Scientist: A lysine, with a second lysine right beside it, stands out at this site on a DUF3833 family protein from Sphingomonas.

The target is: MRQIFATSALVALAGCTEVQLPATATASLDPIAFFTGSSHGDGQFHEVLSSPHGVQVDSSGRRLPDGGLLLTQRIAEEGKAPRTREWIMRPAGPGRFTGSLTEAVGPVELTVEGPRAEVRYAMKKGLKVTQELALQPDGMTVLNHLEVHKLGLRVAWLDETIRKERR

The starting antibody Fv is: VH: EVQLVQSGAEVKKPGSSVKVSCKASGYTYTLEGFNWVRQAPGQGLEWMGEIEDFFGETFYAQKFQGRVTITADKSTSTAYMELSSLRSEDTAVYYCARDFGFTSPGDFFFYWGQGTTVTVSS VL: DIQMTQSPSSLSASVGDRVTITCRISENIYLAVAWYQQKPGKAPKLLIYAAKLLVDGVPSRFSGSGSGTDFTLTISSLQPEDFATYYCQHYYDDIATFGQGTKLEIK

A model of the two together, with the target as the first chain:
């Protein structure tokens, strides 16, 4: 008897999660301002049926002439060679941004609501990605919860703390 | 570091089948699959197909549809490529290859096995 | 079917030369192009992914450009170890495809 029923997949609560990040900042998140310059992310990446592993992200954001941002990220996952990821994001209305991302197979959408932002995009092989960003009271820290879904099931997630750097 | 180690060289007769293995080490399961690429003597690279590691979906190049079967054993992190009804034109080096991981764009092959020479001769 | 043309098929050049290899694809594939180097008897080695991103450890004289349908690999100042065969590879609709290859030979 095969034991691959959807009910066993509820261990990770796929696809039904609302925003769960603490959102204690009183200021609105300005993603262009926050990500301009240098930032460093530390996180834990989880895949179903696998042990979690550490992720480090070094980001450098440069403003574009049209008011957008080019964010260049160097990603280091435990046990893997580092890779580069580029994210371009441009204003697309009040609290809305649209752009492109190295691994996205279509537009990347970002929406801001107060100290929080939501990011959505698709990847290859039917993968759907959502991110929830929450600006912290110090104005220098963003918590990021990223989820990856396939066929409506959560298959991976990342919990990351992003700290804006000086210099 | 990720490593892909393939099974040894094979000599086969026309009309038979060959099954090549590829064992991955250096990280746990990812959402990226095992890809198979061959190269006949003096010729270019030719993608044959892929098995996606997590869901076991398979994707085959049209040229090989019906003759190639790609499988994987998650418990050993090993993929297999079986090519049936062999012909002399199937004499080639067969490579397995993998992308970086699920967050990588496209199927860009960061990791390659050492290659397995398959010779088809009467 | 997606058509892909890599050019030239072969190229003779001298150390220090600037070399350009092109790959044209019949559909818009955005940035889903990689470039590989292969030396005789060896597995291919990834140089460039997502059209322009350089793999760690690959010399900076290698660069990639393009988007959509036209893609270019450039070696800005050819070195003796760069004589090899180069392949573009695209990814579209869950299918990977390699170009025909460009053999780069010493003049």
């Amino acid at each position: 008897m095969r034991q691959i029923f959807a009910t066993s997949a509820l261990v990770a609560l796929a696809g039904c999660t609302e925003v769960q990040l603490p959102a204690t900042a009183t200021a609105s998140l300005d993603p262009i301002a926050f990500f301009t310059g240098s930032s460093h992310g530390d996180g834990q990446f989880h895949e179903v049926l696998s042990s979690p592993h550490g992720v480090q992200v070094d980001s450098s954001g440069r403003r574009l002439p049209d008011g957008g941002l080019l964010l260049t990220q160097r990603i280091a996952e435990e046990g893997k060679a580092p890779r580069t990821r580029e994210w371009i994001m441009r204003p697309a209305g009040p609290g809305r941004f649209t752009g492109s991302l190295t691994e996205a197979v279509g537009p990347v959408e970002l929406t801001v609501e107060g100290p929080r932002a939501e990011v959505r995009y698709a990847m290859k092989k039917g993968l759907k990605v959502t991110q929830e960003l929450a600006l912290q009271p110090d104005g220098m820290t963003v918590l990021n919860h990223l989820e990856v879904h396939k066929l409506g099931l959560r298959v991976a997630w990342l919990d990351e703390t992003i700290r804006k750097e000086r210099r | 570091e990720v490593q892909l180690v393939q099974s040894g060289a094979e000599v086969k007769k026309p009309g038979s089948s060959v099954k090549v293995s590829c064992k991955a080490s250096g990280y746990t399961y990812t959402l990226e699959g095992f890809n198979w690429v061959r190269q006949a003597p003096g010729q270019g690279l030719e993608w044959m197909g892929e098995i996606e590691d997590f869901f076991g979906e398979t994707f085959y190049a049209q040229k090989f549809q019906g003759r190639v079967t790609i499988t994987a054993d998650k418990s050993t992190s090993t993929a297999y490529m079986e090519l049936s009804s062999l012909r002399s034109e199937d004499t080639a080096v067969y490579y397995c290859a993998r992308d970086f991981g699920f967050t990588s764009p496209g199927d860009f092959f960061f990791y390659w096995g050492q290659g397995t020479t398959v010779t088809v001769s009467s | 079917d997606i058509q892909m043309t890599q050019s030239p098929s072969s190229l003779s050049a001298s150390v220090g030369d600037r070399v350009t290899i092109t790959c044209r694809i019949s559909e818009n594939i955005y940035l889903a192009v990689a470039w590989y180097q292969q030396k005789p008897g060896k597995a291919p080695k990834l140089l460039i992914y997502a059209a322009k991103l350089l793999v760690d450890g690959v010399p900076s004289r290698f660069s990639g450009s393009g988007s959509g349908t036209d893609f270019t690999l450039t070696i800005s100042s050819l070195q003796p170890e760069d004589f090899a065969t180069y392949y573009c590879q695209h990814y579209y609709d869950d299918i990977a495809t390699f170009g025909q290859g460009t053999k780069l030979e010493i003049k």

Colleague: The structures and binding effects are all computed, and would need confirming by experiment. HC and LC mark the antibody's heavy and light chains, each numbered sequentially.

Scientist: Take T to L at HC position 30, in CDR-H1, where threonine grazes target E47. Is it fair to say this candidate outperforms the starting design?

Colleague: Yes, it is predicted to, and it becomes the current lead. Leucine rests against target E47 and adds a backbone hydrogen bond to it. HC Y27 and Y29 also gain contacts, so the larger side chain may settle the whole loop.

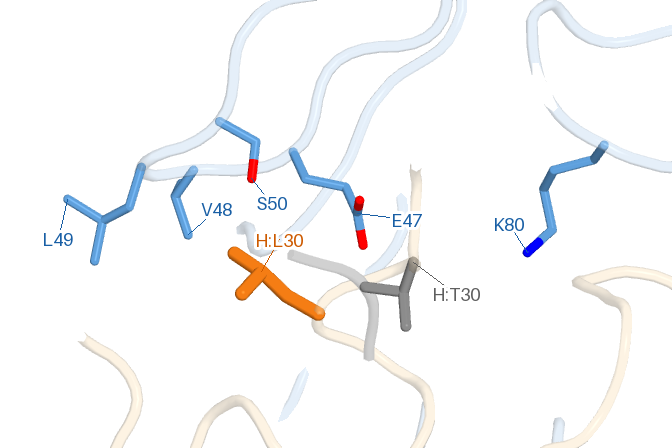
T to L at HC position 30 near target E47 and L49, with the old side chain gray, the new one orange and target residues blue. Each close-up shows one of several predicted models, with close polar atoms joined by dashes; the description keeps to bonds found in a majority of the models.

Scientist: LC Y91, in CDR-L3, lies against target K124. Does Y to W at position 91 undermine the current lead?

Colleague: Yes, predicted binding suffers, so tyrosine stays. Tryptophan lies against target K125 instead, suggesting that the bigger ring fits less well beside K124.

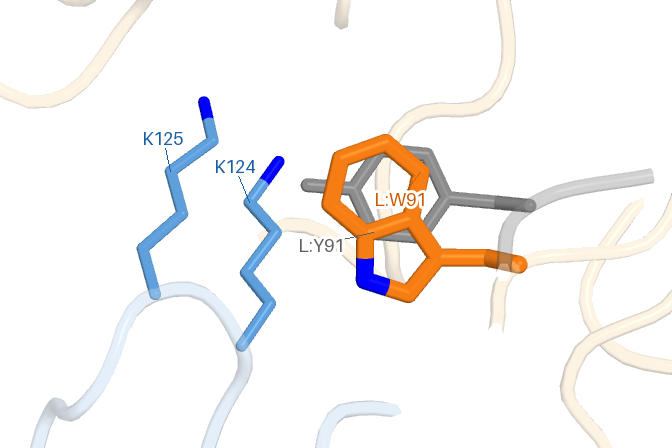
Y to W at LC position 91, beside target K124 and K125.

Scientist: HC T103, in CDR-H3, hydrogen-bonds to target R83. Does T to A at position 103 weaken or strengthen binding?

Colleague: Neither; the prediction is steady, and the lead is unchanged. Alanine gives up that bond and touches target E103, so the hydroxyl seems dispensable.

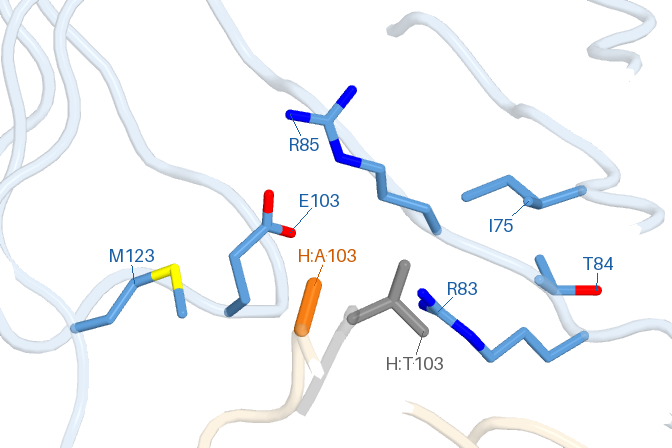
T to A at HC position 103, with target R83, E103 and M123.

Scientist: LC L53, in CDR-L2, sits against target T84, E86 and T102. Is L to R at position 53 an improvement or a regression?

Colleague: A large predicted regression, so leucine stays. Arginine forms a salt bridge with target E86 but leaves both threonines. An added charge pair apparently cannot replace leucine's close nonpolar fit.

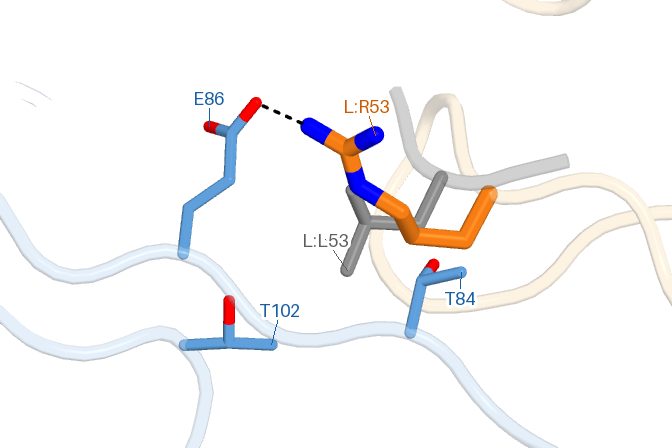
L to R at LC position 53, with target T84, E86 and T102.

Scientist: HC S104, in CDR-H3, skims target T102, E103 and K124. Does S to F at position 104 make a poorer binder?

Colleague: No, an equivalent one by prediction, and it is not adopted. The ring meets target R83, T102 and E103, but HC D99 and G106 lose their bonds to target K124. The gains and losses may cancel.

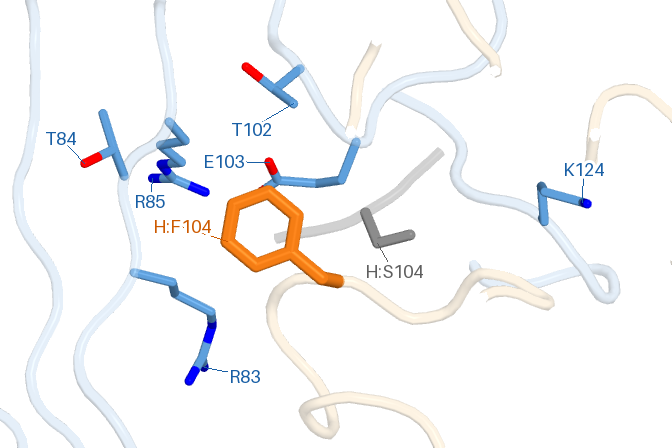
S to F at HC position 104, with target R83, T102, E103 and K124.

Scientist: HC F55, in CDR-H2, leans on target K150. Does F to Q at position 55 outperform the current lead?

Colleague: No, it is predicted to underperform, so phenylalanine remains. Glutamine only brushes target K150 and L151. Lysine has a long hydrocarbon stem, which a ring probably covers better than a polar amide does.

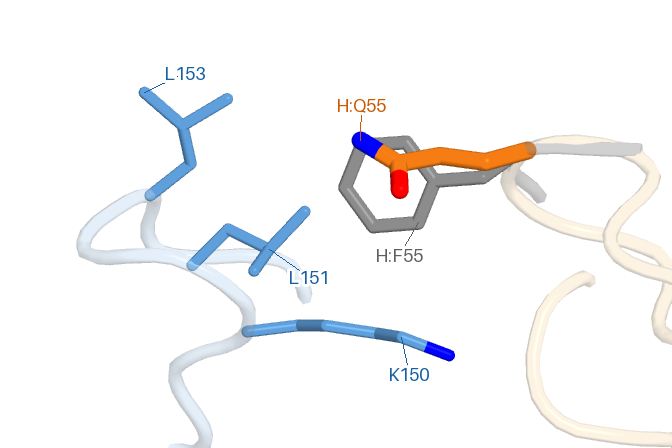
F to Q at HC position 55, near target K150 and L151.

Scientist: Back to HC S104 and its faint contact with target T102, E103 and K124. Does S to G at position 104 undermine binding?

Colleague: No, it builds on the lead's predicted binding and is carried forward. Glycine hardly reaches target T102 and E103, but contacts rearrange elsewhere: HC E32 switches its salt bridge from target K80 to K124, and HC F100 engages K80. Since bulky phenylalanine is tolerated, backbone freedom is a likelier reason than relief of crowding.

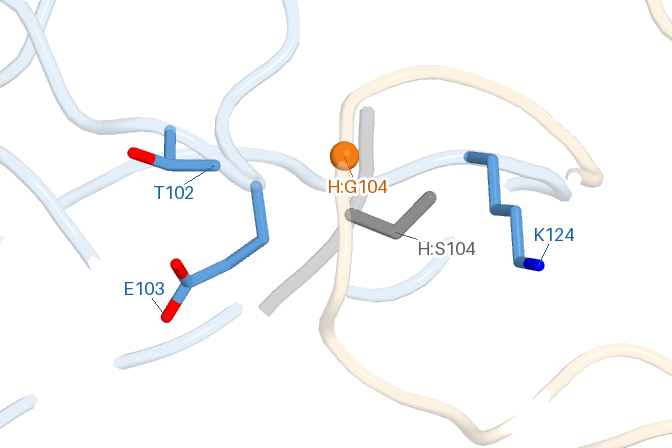
S to G at HC position 104, near target T102, E103 and K124.

Scientist: HC L30 now touches target E47 and L49, keeping its backbone bond to E47. Does L to D at position 30 weaken or strengthen binding?

Colleague: It weakens modelled binding, so leucine is retained. Aspartate loses that bond and merely skirts target E47 through S50. A short acid probably sits poorly beside a glutamate and a nonpolar leucine.

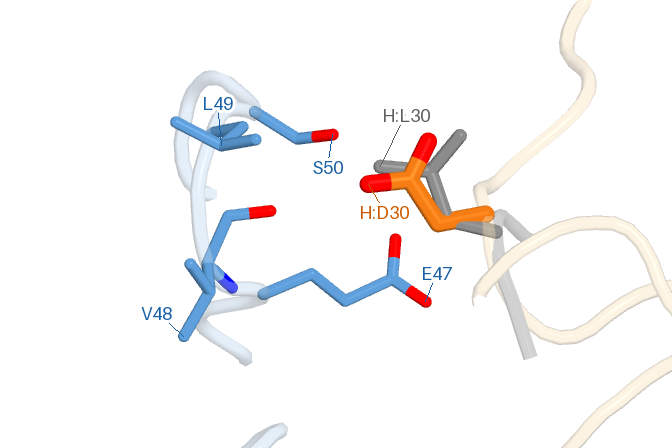
L to D at HC position 30, alongside target E47, V48, L49 and S50.

Scientist: HC Y111, in CDR-H3, just reaches target K80. Is Y to R at position 111 an improvement or a regression?

Colleague: A severe regression in the prediction, and it is dropped. Arginine grazes target A81, the antibody shifts, and HC Y27 and Y29 lose contacts. Tyrosine's slight contact does not explain so large an effect, though it may support the antibody's own loops.

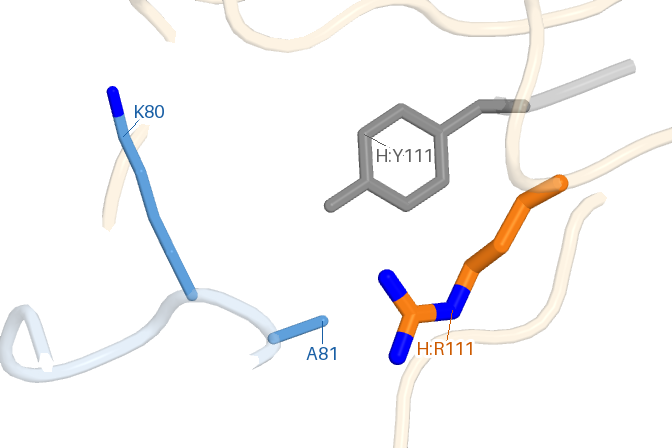
Y to R at HC position 111, near target K80 and A81.

Scientist: LC K52, in CDR-L2, forms a salt bridge with target E86. Does K to R at position 52 give a poorer binder?

Colleague: No, the computed binding is equivalent, and lysine stays. Arginine makes the same bridge, so either positive side chain seems to serve.

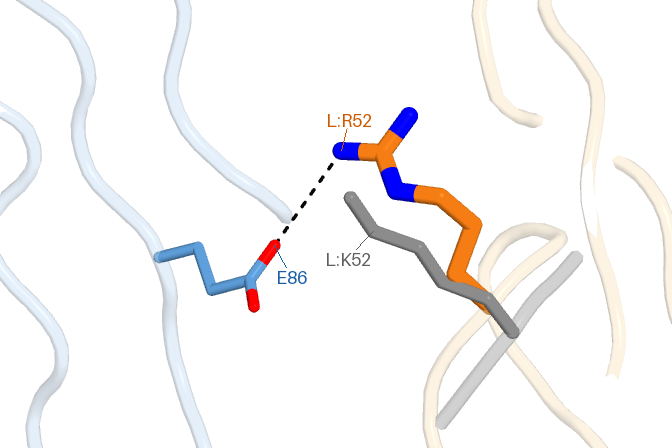
K to R at LC position 52, beside target E86.

Scientist: HC T28, in CDR-H1, lightly touches target E47 and K80. Would you say T to L at position 28 outperforms the current lead?

Colleague: No, predicted performance is on par, so threonine remains. Leucine only brushes target E47 and probably finds little surface to bury.

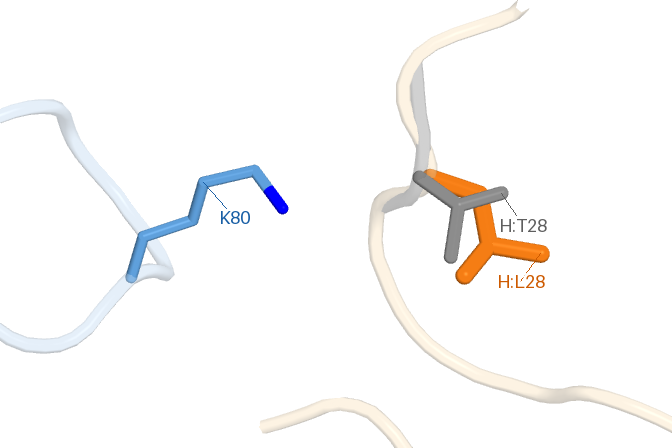
T to L at HC position 28, near target K80.

Scientist: HC F100, in CDR-H3, rests on target K80, A81 and R83, with a backbone hydrogen bond to K80. Does F to D at position 100 undermine the lead?

Colleague: No, it is expected to keep pace, though it is not adopted. Aspartate forms a salt bridge with target K80, which plausibly offsets the lost ring contacts.

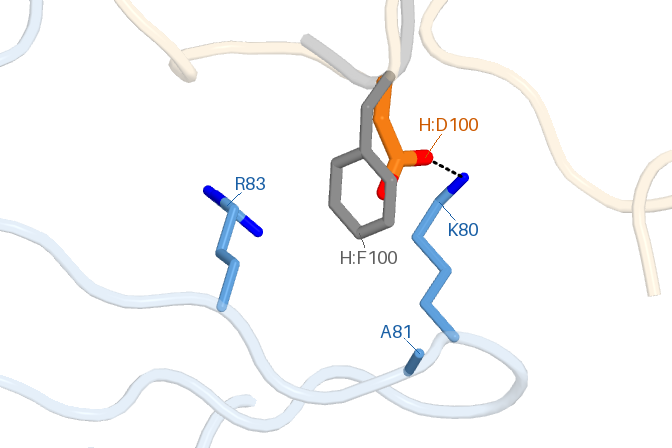
F to D at HC position 100, with target K80, A81 and R83.

Scientist: In the current lead, HC T103 only skims target R83 and T102. Does T to L at position 103 weaken or strengthen binding?

Colleague: It strengthens predicted binding, and this candidate takes the lead. Leucine nestles against target F45, M123 and L146. Alanine brings no gain in the earlier background, so the benefit likely requires enough nonpolar length to reach this patch.

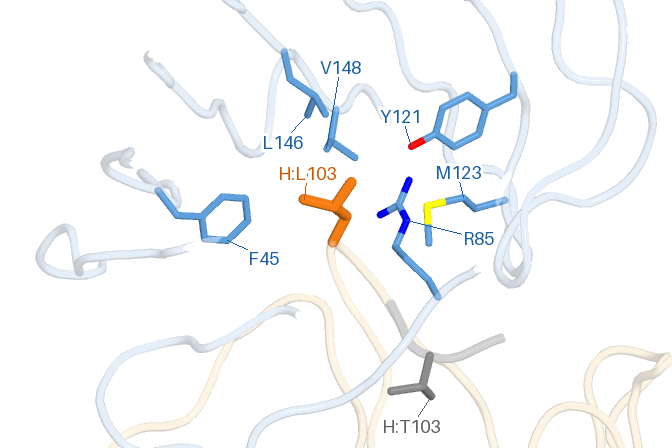
T to L at HC position 103, with the old binder overlaid on the new pose, near target F45, M123 and L146.

Scientist: HC D107, in CDR-H3, makes salt bridges with target K124 and K125. Is D to N at position 107 an improvement or a regression?

Colleague: A large computed regression, so aspartate stays. Asparagine manages only a hydrogen bond to target K124, and the antibody moves on the target. The two side chains are similar in shape, which points to the lost charge.

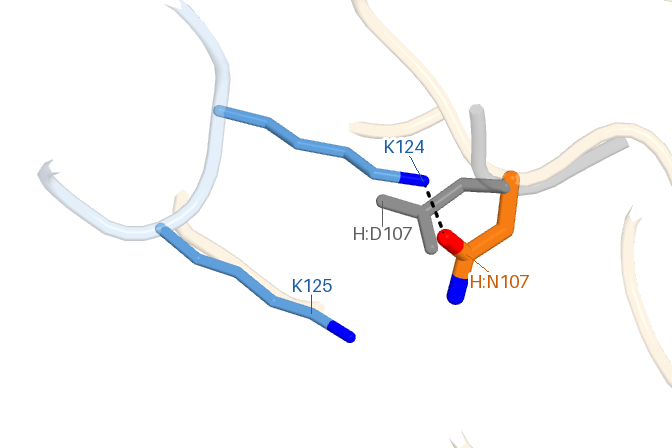
D to N at HC position 107, beside target K124 and K125.

Scientist: LC D94, in CDR-L3, lies against target K125. Does D to N at position 94 make a poorer binder?

Colleague: Yes, a far poorer one by prediction, and it is not kept. Asparagine still touches target K125 and even hydrogen-bonds to its backbone, so local contacts do not explain the drop. Weaker attraction to the lysines may contribute, as may the loss of the bridge between HC E52 and target K150.

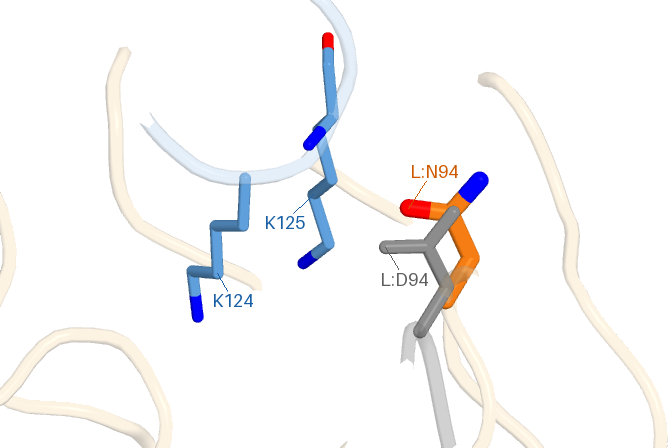
D to N at LC position 94, beside target K124 and K125.

Scientist: Which design comes out best overall?

Colleague: The one with three HC substitutions: T to L at position 30, S to G at position 104 and T to L at position 103. It is predicted to bind far better than the start, with a confidently modelled interface.

Its sequence is: VH: EVQLVQSGAEVKKPGSSVKVSCKASGYTYLLEGFNWVRQAPGQGLEWMGEIEDFFGETFYAQKFQGRVTITADKSTSTAYMELSSLRSEDTAVYYCARDFGFLGPGDFFFYWGQGTTVTVSS VL: DIQMTQSPSSLSASVGDRVTITCRISENIYLAVAWYQQKPGKAPKLLIYAAKLLVDGVPSRFSGSGSGTDFTLTISSLQPEDFATYYCQHYYDDIATFGQGTKLEIK

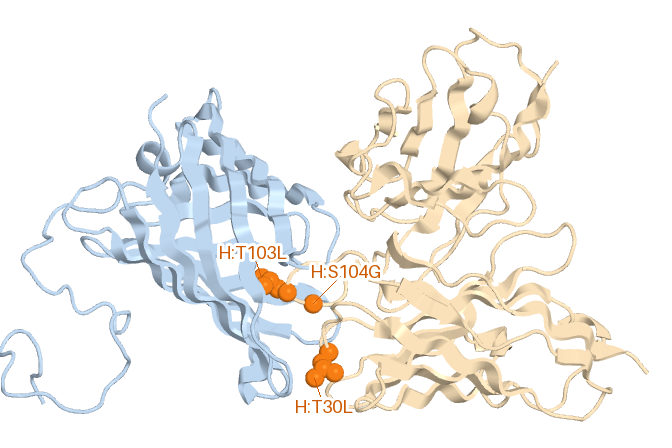
The final complex, with the target pale blue, the binder pale orange and side chains that differ from the start as orange spheres.

Scientist: So what does this target want from a binder?

Colleague: The predictions favor nonpolar side chains that reach a surface: HC L103 on target F45, M123 and L146, HC L30 on target E47 and L49, LC L53 on target T84 and E86, and HC F55 on target K150. They also favor acids at HC 107 and LC 94, facing the target's paired lysines, along with flexible glycine at HC 104 and tyrosines at HC 111 and LC 91.

HC 28, HC 100 and LC 52 tolerate the alternatives tried. The predictions argue against neutralizing those two acids, enlarging the ring at LC 91, or putting charged or polar replacements at HC 30, HC 55, HC 111 or LC 53, even where a new salt bridge forms.